# A nanobody against the Chloroflexota ribonuclease P protein

The most distinctive residue on this face of the target was a helical arginine, met by three consecutive residues of the starting binder's CDR3. More arginines lay around it, along with tyrosines and a few small nonpolar side chains. The target was the ribonuclease P protein component from Chloroflexota, whose family helps a catalytic RNA trim precursor tRNAs. The binder was a nanobody. The structures and binding outcomes below were all computed, not measured.

Target sequence: MRGEQYLTKNKQYEAVYHNGNYQAGKELVFRILPNGLDFSRCGIVVSRNVGKAVVRNKVKRRVREILGKITLHPGFDIVVIARASAAEAKYSEIKKTAEDILLRAGLLAGEYEGSSSKTD

Starting nanobody: EVQLQASGGGLVQPGGSLRLSCAASGITYIIHLMSWYRQAPGKQREVVATIDDNGRTDYQDSVEGRFTISRDMAKNTVYLQMNSLKPEDTAVYFCNALFIERYFSEYWGQGTQVTVSS

Predicted starting complex, target first:
Amino acid sequence: MRGEQYLTKNKQYEAVYHNGNYQAGKELVFRILPNGLDFSRCGIVVSRNVGKAVVRNKVKRRVREILGKITLHPGFDIVVIARASAAEAKYSEIKKTAEDILLRAGLLAGEYEGSSSKTD
Amino acid sequence: EVQLQASGGGLVQPGGSLRLSCAASGITYIIHLMSWYRQAPGKQREVVATIDDNGRTDYQDSVEGRFTISRDMAKNTVYLQMNSLKPEDTAVYFCNALFIERYFSEYWGQGTQVTVSS
């Protein structure tokens, strides 16, 4: 269900902030928490270091677009933090970082799972 | 203002040990993630080790078992114990802190050089 693909409440974000596991990449940091549901939810936050509001909104939109194209295993609440380097990175670089983190964390589903990858 | 001061780098022979320290000052809140990164000449900066506010740790595959990250919550200081050092560990090492206030904020320390050579 599409409306349940995003974190929408402060309590959801706070649970992830305090209890989730980190996975860091060059442009992004993920914090991932099992949620006990049959679907996953993503929230996107942008570091203050990214820049002014216009820049932060552009980066947030780009990250949301990338995540919207990825099929995730169900059962996780995820906060994705965009780092300052995300403002200077190409779309393809941010996409690769997101995919690499999700693959390592074991959250990618579908055809991407068909490739042999390291998962911790 | 938040400042991170990294120290403890130096020259060491292969198989040797070093301990890096990173002290955070200007902090009135809890640091959510502290990390060590490194950058070798001509390479991109890469994450080496992280420790979160619950004490959970994560390591780059190439250093796991040799490096240990730890923190002193009272001093807002993170440490990196580096054992069994190899020439490929030669790099400038940077500490990093991620905070939640109203927004996520990220701070970097100045680098400290680690050189491993015979």

Numbers run sequentially along each chain, so they do not follow antibody numbering schemes. The arginine above was the target's R48, and the binder residues meeting it were Y103, F104 and S105. Each mutant below was built on the current lead, which at first was the starting design.

## N54→K/R56→G

This CDR2 double mutant ranked level with the current lead, which was kept. N54 had hydrogen-bonded to the backbone of the target's H18; K54 bonded instead to the backbone of N19 and packed against that residue. R56 had bonded to N21 and to the backbone of N19 and G20, all of which G56 gave up. The new lysine contacts may have offset that loss, though K54, like R56 before it, placed a positive charge near the target's R31.

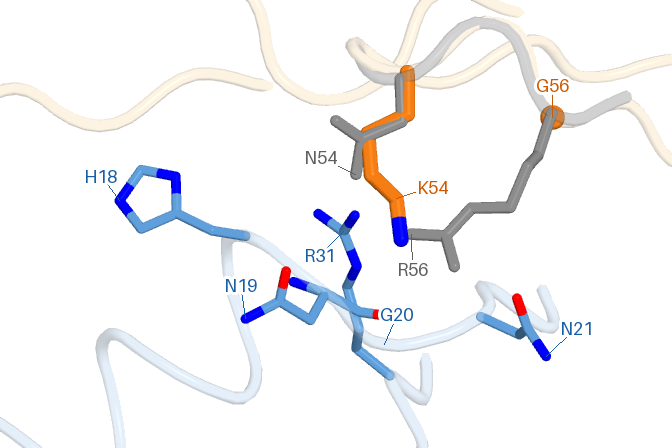
Close-up of N54→K/R56→G, with the old side chains in gray, the new ones in orange and the target's H18, N19, N21 and R31 among the residues in blue. Only one of the repeated predictions is pictured each time, with dashes for its possible hydrogen bonds; the text follows the consensus of the predictions, so the two can differ.

## R56→E

Alone, this mutation was predicted to impair binding, and the current lead stood. R56 held its hydrogen bonds to N19, G20 and N21 despite sitting close to the like-charged R31 of the target. Glutamate would remove that repulsion, yet the mutant still fell behind. E56 could not be placed reliably, so the contacts do not explain why.

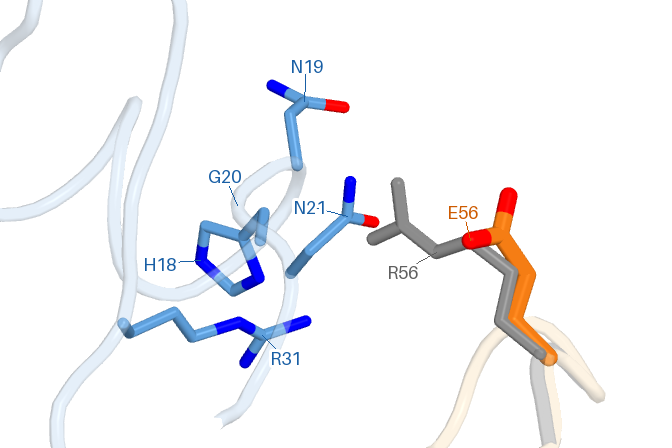
Close-up of R56→E, laid onto the earlier pose, near the target's N19, G20, N21 and R31.

## H32→K/N54→Q

The pair was inferior by the score and was not carried forward. H32, in CDR1, made only light contact with the target's Y17, H18, Y22 and R31, while N54 bonded to the backbone of H18. Neither replacement settled into a trustworthy position. A positive charge at 32, near R31, may have been unwelcome, but the two mutations were never separated.

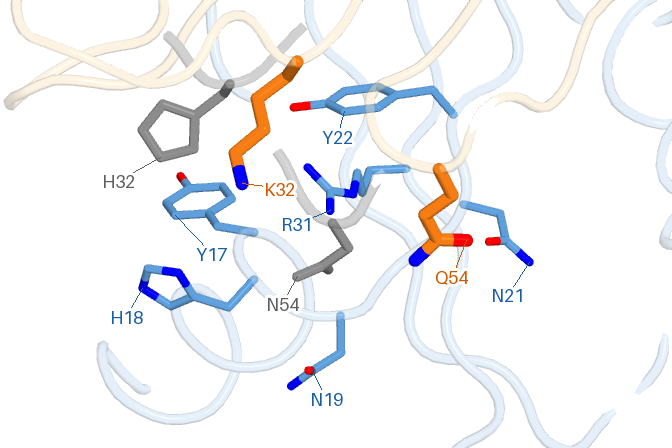
Close-up of H32→K/N54→Q near the target's Y17, H18, Y22 and R31.

## F104→W/S105→E/E106→D

This CDR3 triple mutant ranked far higher and became the current lead. W104 kept F104's packing on the target's Y17, V45 and I81 and its backbone-to-backbone bond with R48, then added packing on S47 and a hydrogen bond to Y17. E105 replaced S105's hydrogen bond to R48 with a salt bridge. D106 preserved both of E106's contacts: a backbone hydrogen bond to N49 and a salt bridge with R83.

Elsewhere, the binder's Y37 gained a bond to the backbone of G25, V47 packed on A24, and N96 bonded to R83. A larger aromatic and an added negative charge probably suited this patch, but the credit belongs to the three mutations together.

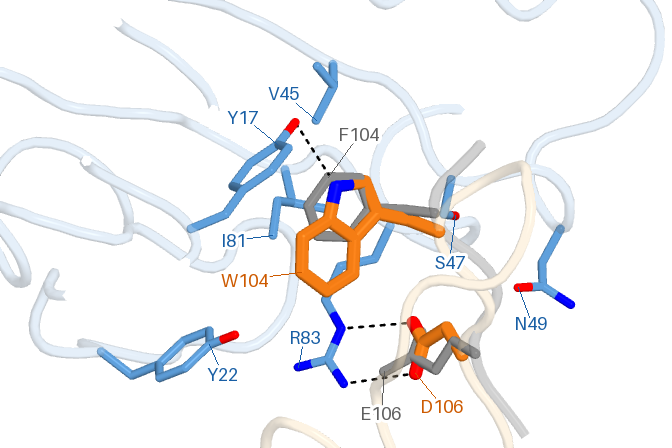
Close-up of F104→W and E106→D near the target's Y17, V45, S47, I81 and R83.

## L98→Q/E105→M

The double mutant was predicted to be very harmful, leaving the current lead in place. In CDR3, L98 packed on the target's V29, and E105 paired with R48. The model gave no dependable position for Q98 or M105. Methionine cannot supply the charge that faced R48, which may be part of the loss; the share due to Q98 is unknown.

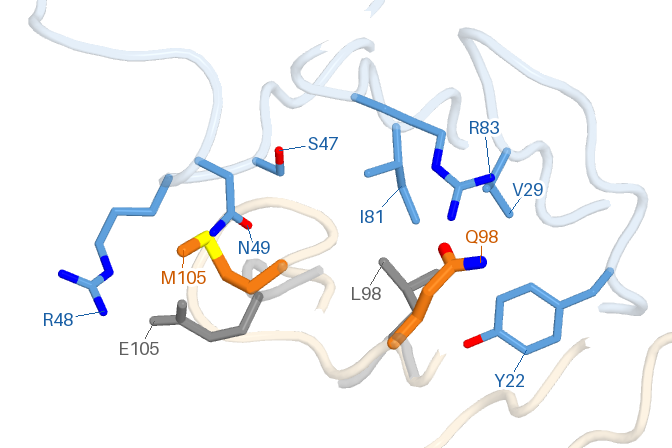
Close-up of L98→Q/E105→M, laid onto the earlier pose, near the target's V29 and R48.

## D53→E

This single CDR2 mutation was predicted to improve binding, and E53 joined the current lead. By this stage D53 only grazed the target's R31, whereas E53 formed a salt bridge with it. The likeliest reason is length: glutamate carries the same charge on a longer side chain.

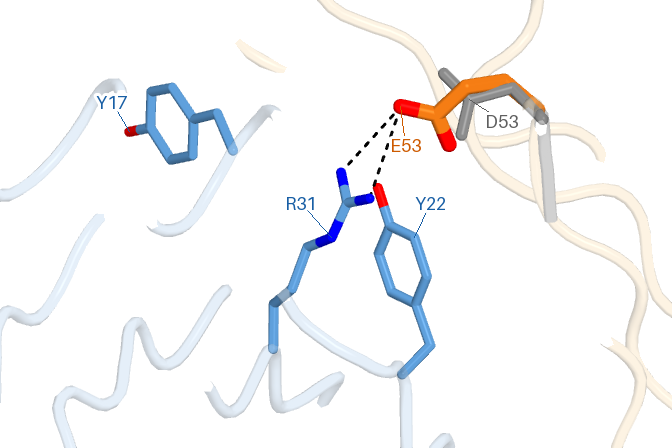
Close-up of D53→E near the target's Y17, Y22 and R31.

## L33→N/N96→D

Far inferior by the score, this pair was dropped. L33, in CDR1, packed on the target's Y22, and N96, at the start of CDR3, hydrogen-bonded to R83. Neither new residue was positioned with confidence. Polar asparagine was probably a poorer partner than leucine for the ring of Y22, although the effect of D96 cannot be told apart.

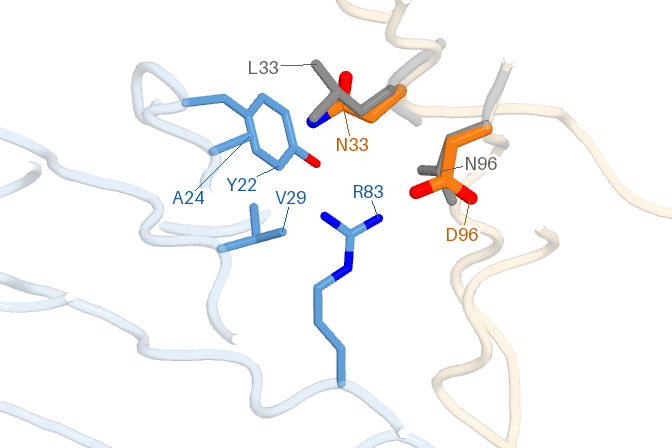
Close-up of L33→N/N96→D, laid onto the earlier pose, near the target's Y22 and R83.

## D52→R

On its own, this CDR2 mutation ranked far lower, and the current lead was unchanged. D52 had packed on the target's Y22, close to R31. With arginine there the whole binder took up a different pose, in which R52 made only slight contact with the target's E14. A positive charge next to R31 may have disfavored the original arrangement.

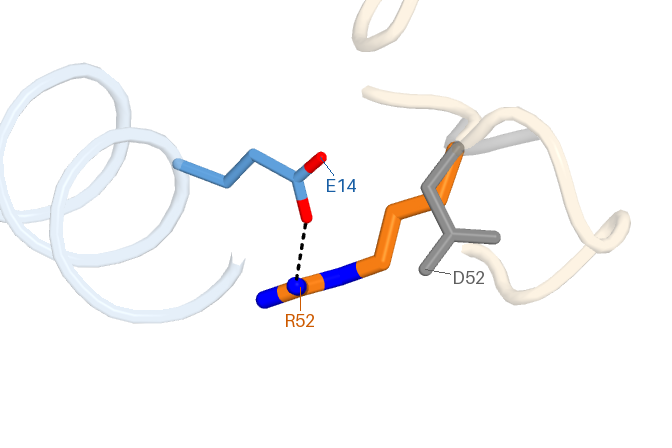
Close-up of D52→R, with the old binder laid onto the new pose, near the target's E14.

## E53→D/E105→W/D106→Y

These three mutations together were predicted to impair binding severely, so none was kept. E53, E105 and D106 had formed salt bridges with the target's R31, R48 and R83 respectively, and D106 also bonded to N49 through its backbone. No reliable placement emerged for the replacements. Swapping two acids for uncharged aromatics beside arginines is a plausible cause, with the contribution of D53 unresolved.

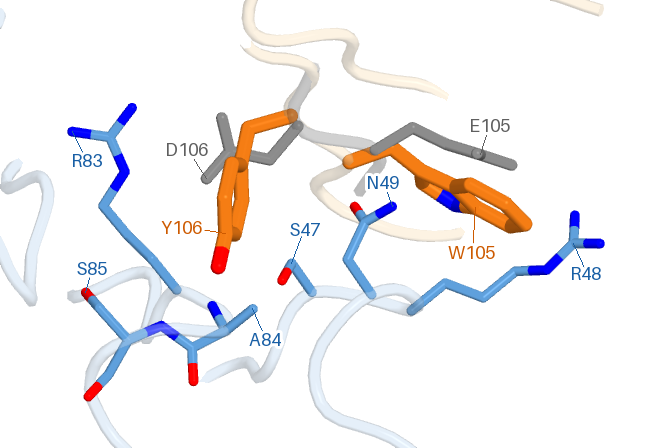
Close-up of E105→W and D106→Y, laid onto the earlier pose, near the target's R48, N49 and R83.

## E53→S/W104→F/D106→E

Another steep drop in rank followed, and the current lead held. F104 and E106 were the starting residues; S53 was new. W104 had packed on the target's Y17, V45, S47 and I81 and bonded to Y17, while E53 paired with R31. The model was unsure of all three new side chains. Serine's lack of charge opposite R31 may have contributed, but the mutant cannot show which change mattered most.

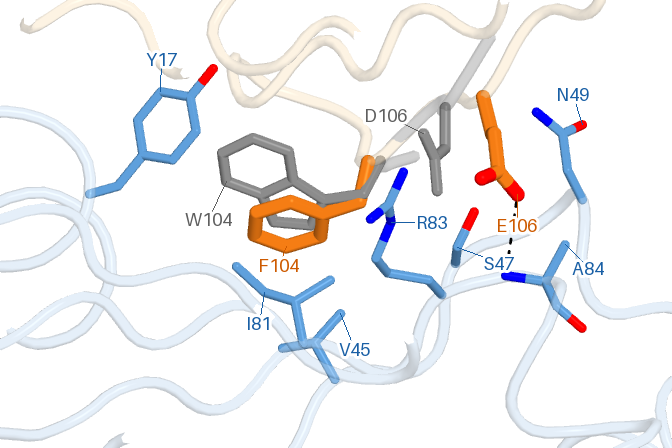
Close-up of W104→F and D106→E near the target's Y17, V45, I81 and R83.

## D52→F/E105→D/Y107→S

The mutant was far inferior by the score and went no further. D52 packed on the target's Y22, E105 paired with R48, and Y107, also in CDR3, had no lasting contact with the target. The replacements had no well-defined positions. D105 kept the negative charge on a shorter side chain, which may have reached R48 less well, but nothing here isolates it from F52 or S107.

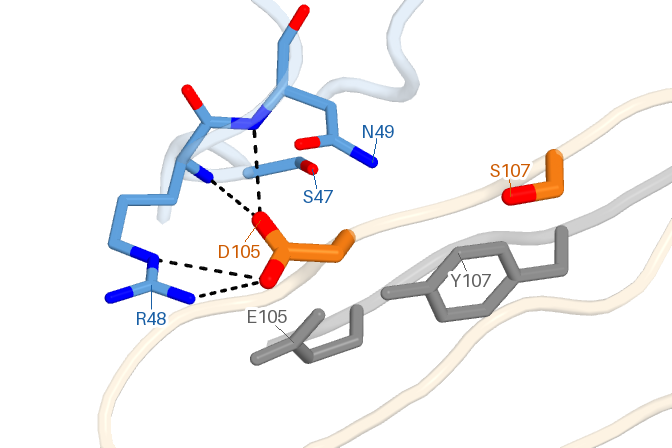
Close-up of E105→D and Y107→S near the target's S47, R48 and N49.

## R56→T/D106→G

This combination was predicted to be strongly harmful, and the current lead remained. R56 bonded to the target's N21 and to the backbone of G20, again near R31; D106 held R83 by a salt bridge and N49 by a backbone hydrogen bond. Where T56 and G106 would sit was uncertain. Glycine has no side chain to pair with R83, a likely cost, though threonine may have added its own.

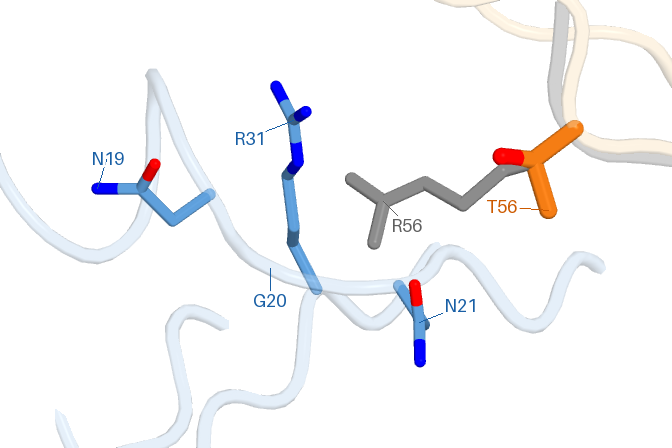
Close-up of R56→T, laid onto the earlier pose, near the target's G20, N21 and R31.

## L33→E

This lone mutation ranked far lower and was set aside. L33 packed on the target's Y22, and E33 had no trustworthy position in its place. Putting a charged group where a nonpolar side chain met an aromatic ring probably carried a heavy cost.

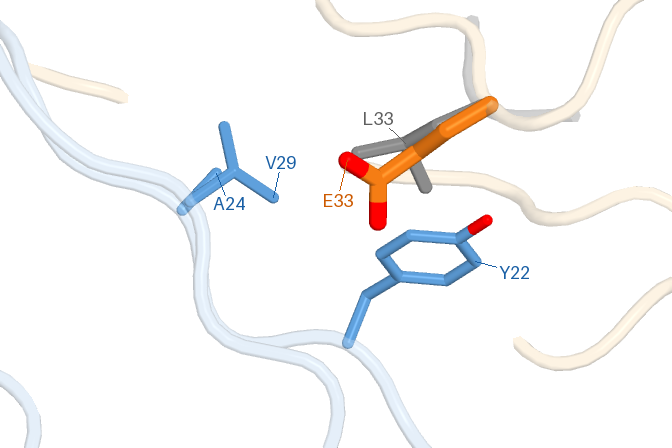
Close-up of L33→E, laid onto the earlier pose, near the target's Y22, A24 and V29.

## I100→Y/Y103→I

The CDR3 pair was predicted to be helpful, and both mutations entered the current lead. Y100 packed on the target's Y17 as I100 had, and I103 packed on R48 as Y103 had. The contacts were thus the same in kind and do not account for the gain. An aromatic side chain may have suited Y17 better, but the two mutations were not tested apart.

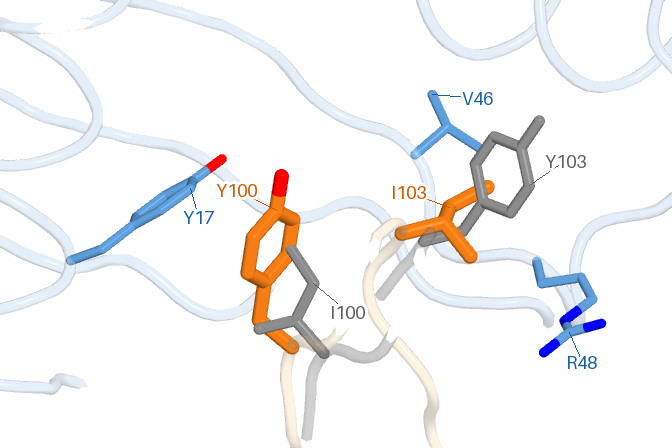
Close-up of I100→Y/Y103→I near the target's Y17, V46 and R48.

## D52→M/D58→H/W104→N

By the score this mutant was far inferior, and the current lead stayed put. D52 packed on the target's Y22, D58 (CDR2) formed a salt bridge with R104, and W104 covered Y17, V45, S47 and I81. None of the substitutes could be located with confidence. Asparagine is too small and polar to replace tryptophan's packing, a probable but unisolated part of the loss.

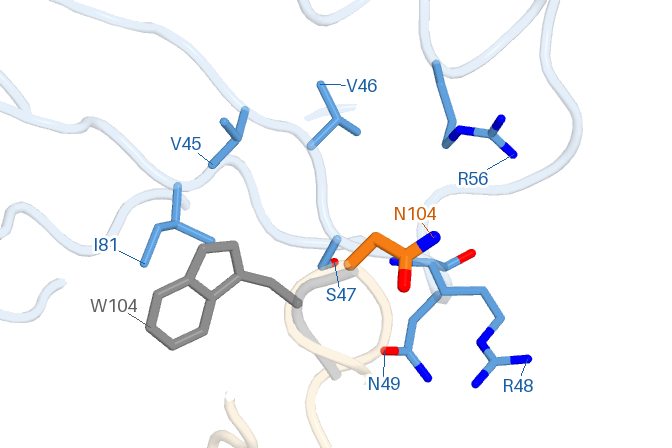
Close-up of W104→N, laid onto the earlier pose, near the target's V45, S47, R48 and I81.

## D52→E/E53→D/N96→L

Binding was predicted to be much impaired, and these mutations were discarded. The two CDR2 changes kept their negative charges but altered side-chain length next to the target's Y22 and R31. N96 had hydrogen-bonded to R83, which leucine's side chain cannot do. That may have hurt, but all three residues were poorly placed in the model and their effects remain entangled.

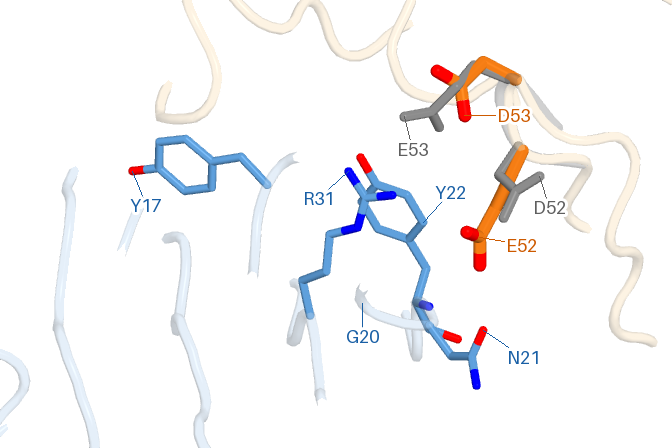
Close-up of D52→E and E53→D, laid onto the earlier pose, near the target's Y22 and R31.

## H32→D/E53→D

The double mutant ranked far lower, so the current lead was retained. Here the contacts could be read. D32 touched only the target's Y22, lightly, and D53 had no steady contact where E53 had paired with R31. W104 lost its hydrogen bond to Y17 and its backbone bond with R48, while gaining packing on Y22 and a backbone bond to S47; D58 gained a bond to Q23. Aspartate's shorter reach toward R31 probably mattered, with D32 as a possible accomplice.

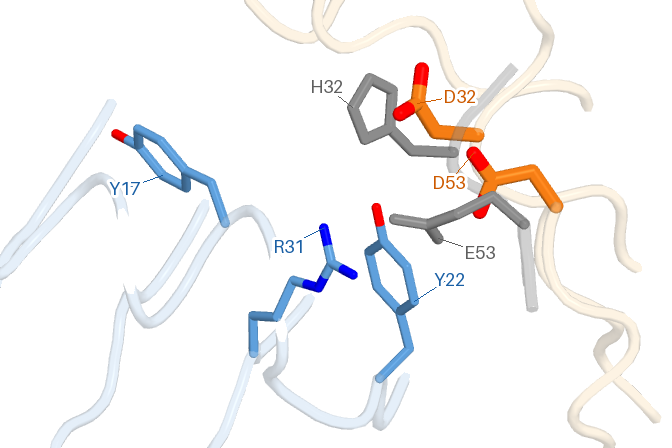
Close-up of H32→D/E53→D near the target's Y17, Y22 and R31.

## E53→V/I103→V/D106→L

This trio was predicted to be very harmful and left no mark on the current lead. E53 and D106 had paired with the target's R31 and R83, and I103 packed on R48. The new side chains had no dependable positions. Losing two negative charges opposite arginines is the more likely cause, since isoleucine to valine is a small change, but no single mutation was isolated.

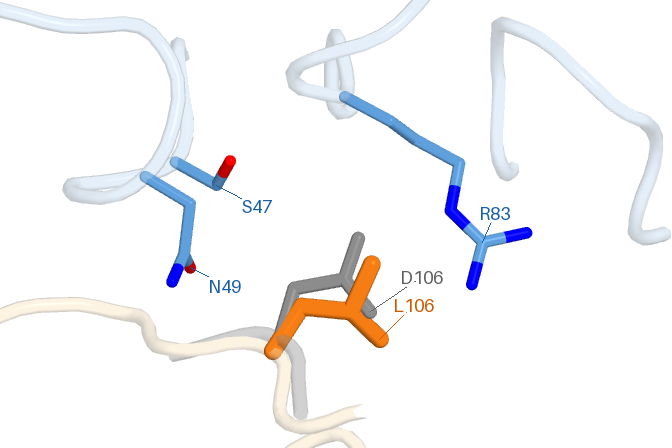
Close-up of D106→L, laid onto the earlier pose, near the target's S47, N49 and R83.

## H32→W/D52→N/Y59→M

The mutant was far inferior by the score, and the current lead was kept. The binder shifted to another pose: W32 packed on the target's N10, N52 bonded to and packed on E14, and M59 brushed H18. Previously D52 had packed on Y22, and Y59 (CDR2) had bonded to R104 through its backbone. Removing the negative charge at 52 may have made an approach to E14 easier, but the three mutations acted together.

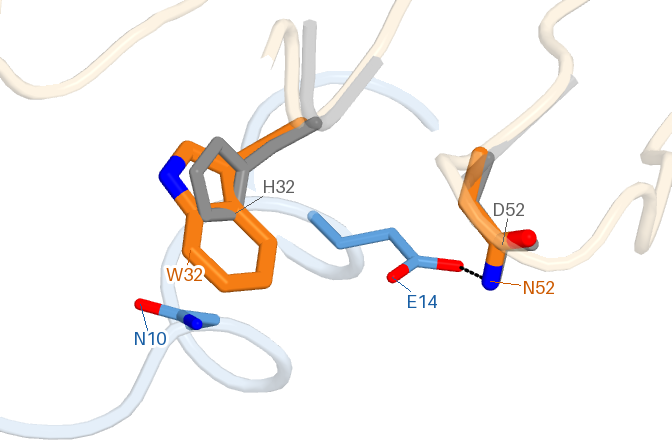
Close-up of H32→W/D52→N, with the old binder laid onto the new pose, near the target's N10 and E14.

## The overall best design

The best design was the lead formed by I100→Y/Y103→I, which also carried D53→E and F104→W/S105→E/E106→D. It ranked far above the starting nanobody, and its interface was modelled with confidence.

Final nanobody: EVQLQASGGGLVQPGGSLRLSCAASGITYIIHLMSWYRQAPGKQREVVATIDENGRTDYQDSVEGRFTISRDMAKNTVYLQMNSLKPEDTAVYFCNALFYERIWEDYWGQGTQVTVSS

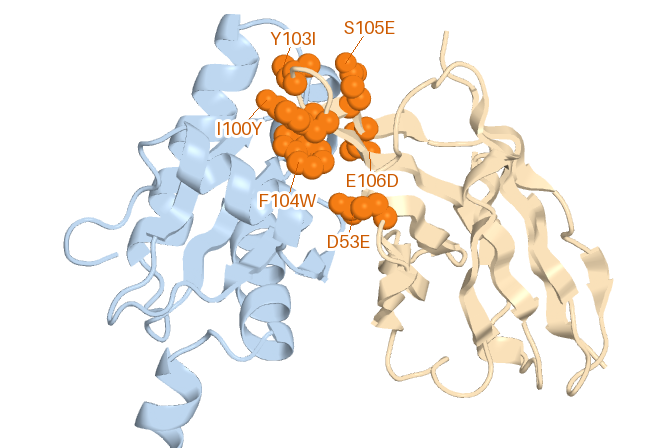
The whole final complex, with the target in pale blue, the binder in pale orange and the side chains that differ from the start as orange spheres.

## What this target wants from a binder

The predictions favored acids facing the target's arginines: E53 for R31, D58 for R104, E105 for R48 and D106 for R83. Length appeared to count at 53, where glutamate beat aspartate in a direct comparison. Later replacements at all four positions ranked far lower, but always in company, so their separate costs are unknown.

Between those charges, the predictions favored nonpolar and aromatic side chains. L33 suited Y22, and glutamate there was strongly disfavored on its own. W104 covered Y17, V45, S47 and I81, L98 met V29, and Y100 and I103 lay on Y17 and R48. The support for these last four came only from combined mutations.

D52 was best left alone: arginine by itself was predicted to be very harmful, and other substitutions fell in combination. N96, which bonded to R83, and H32 also had no successful replacement, again only in mixed tests. Position 56 was less clear. Glutamate alone ranked lower, yet glycine alongside N54→K was harmless, so arginine's hydrogen bonds there may not be essential.

The main things to avoid, on these predictions, are a negative charge at 33, arginine at 52, and the loss of the acids that face arginines. Testing the bundled mutations one at a time would show which of them carry the gain.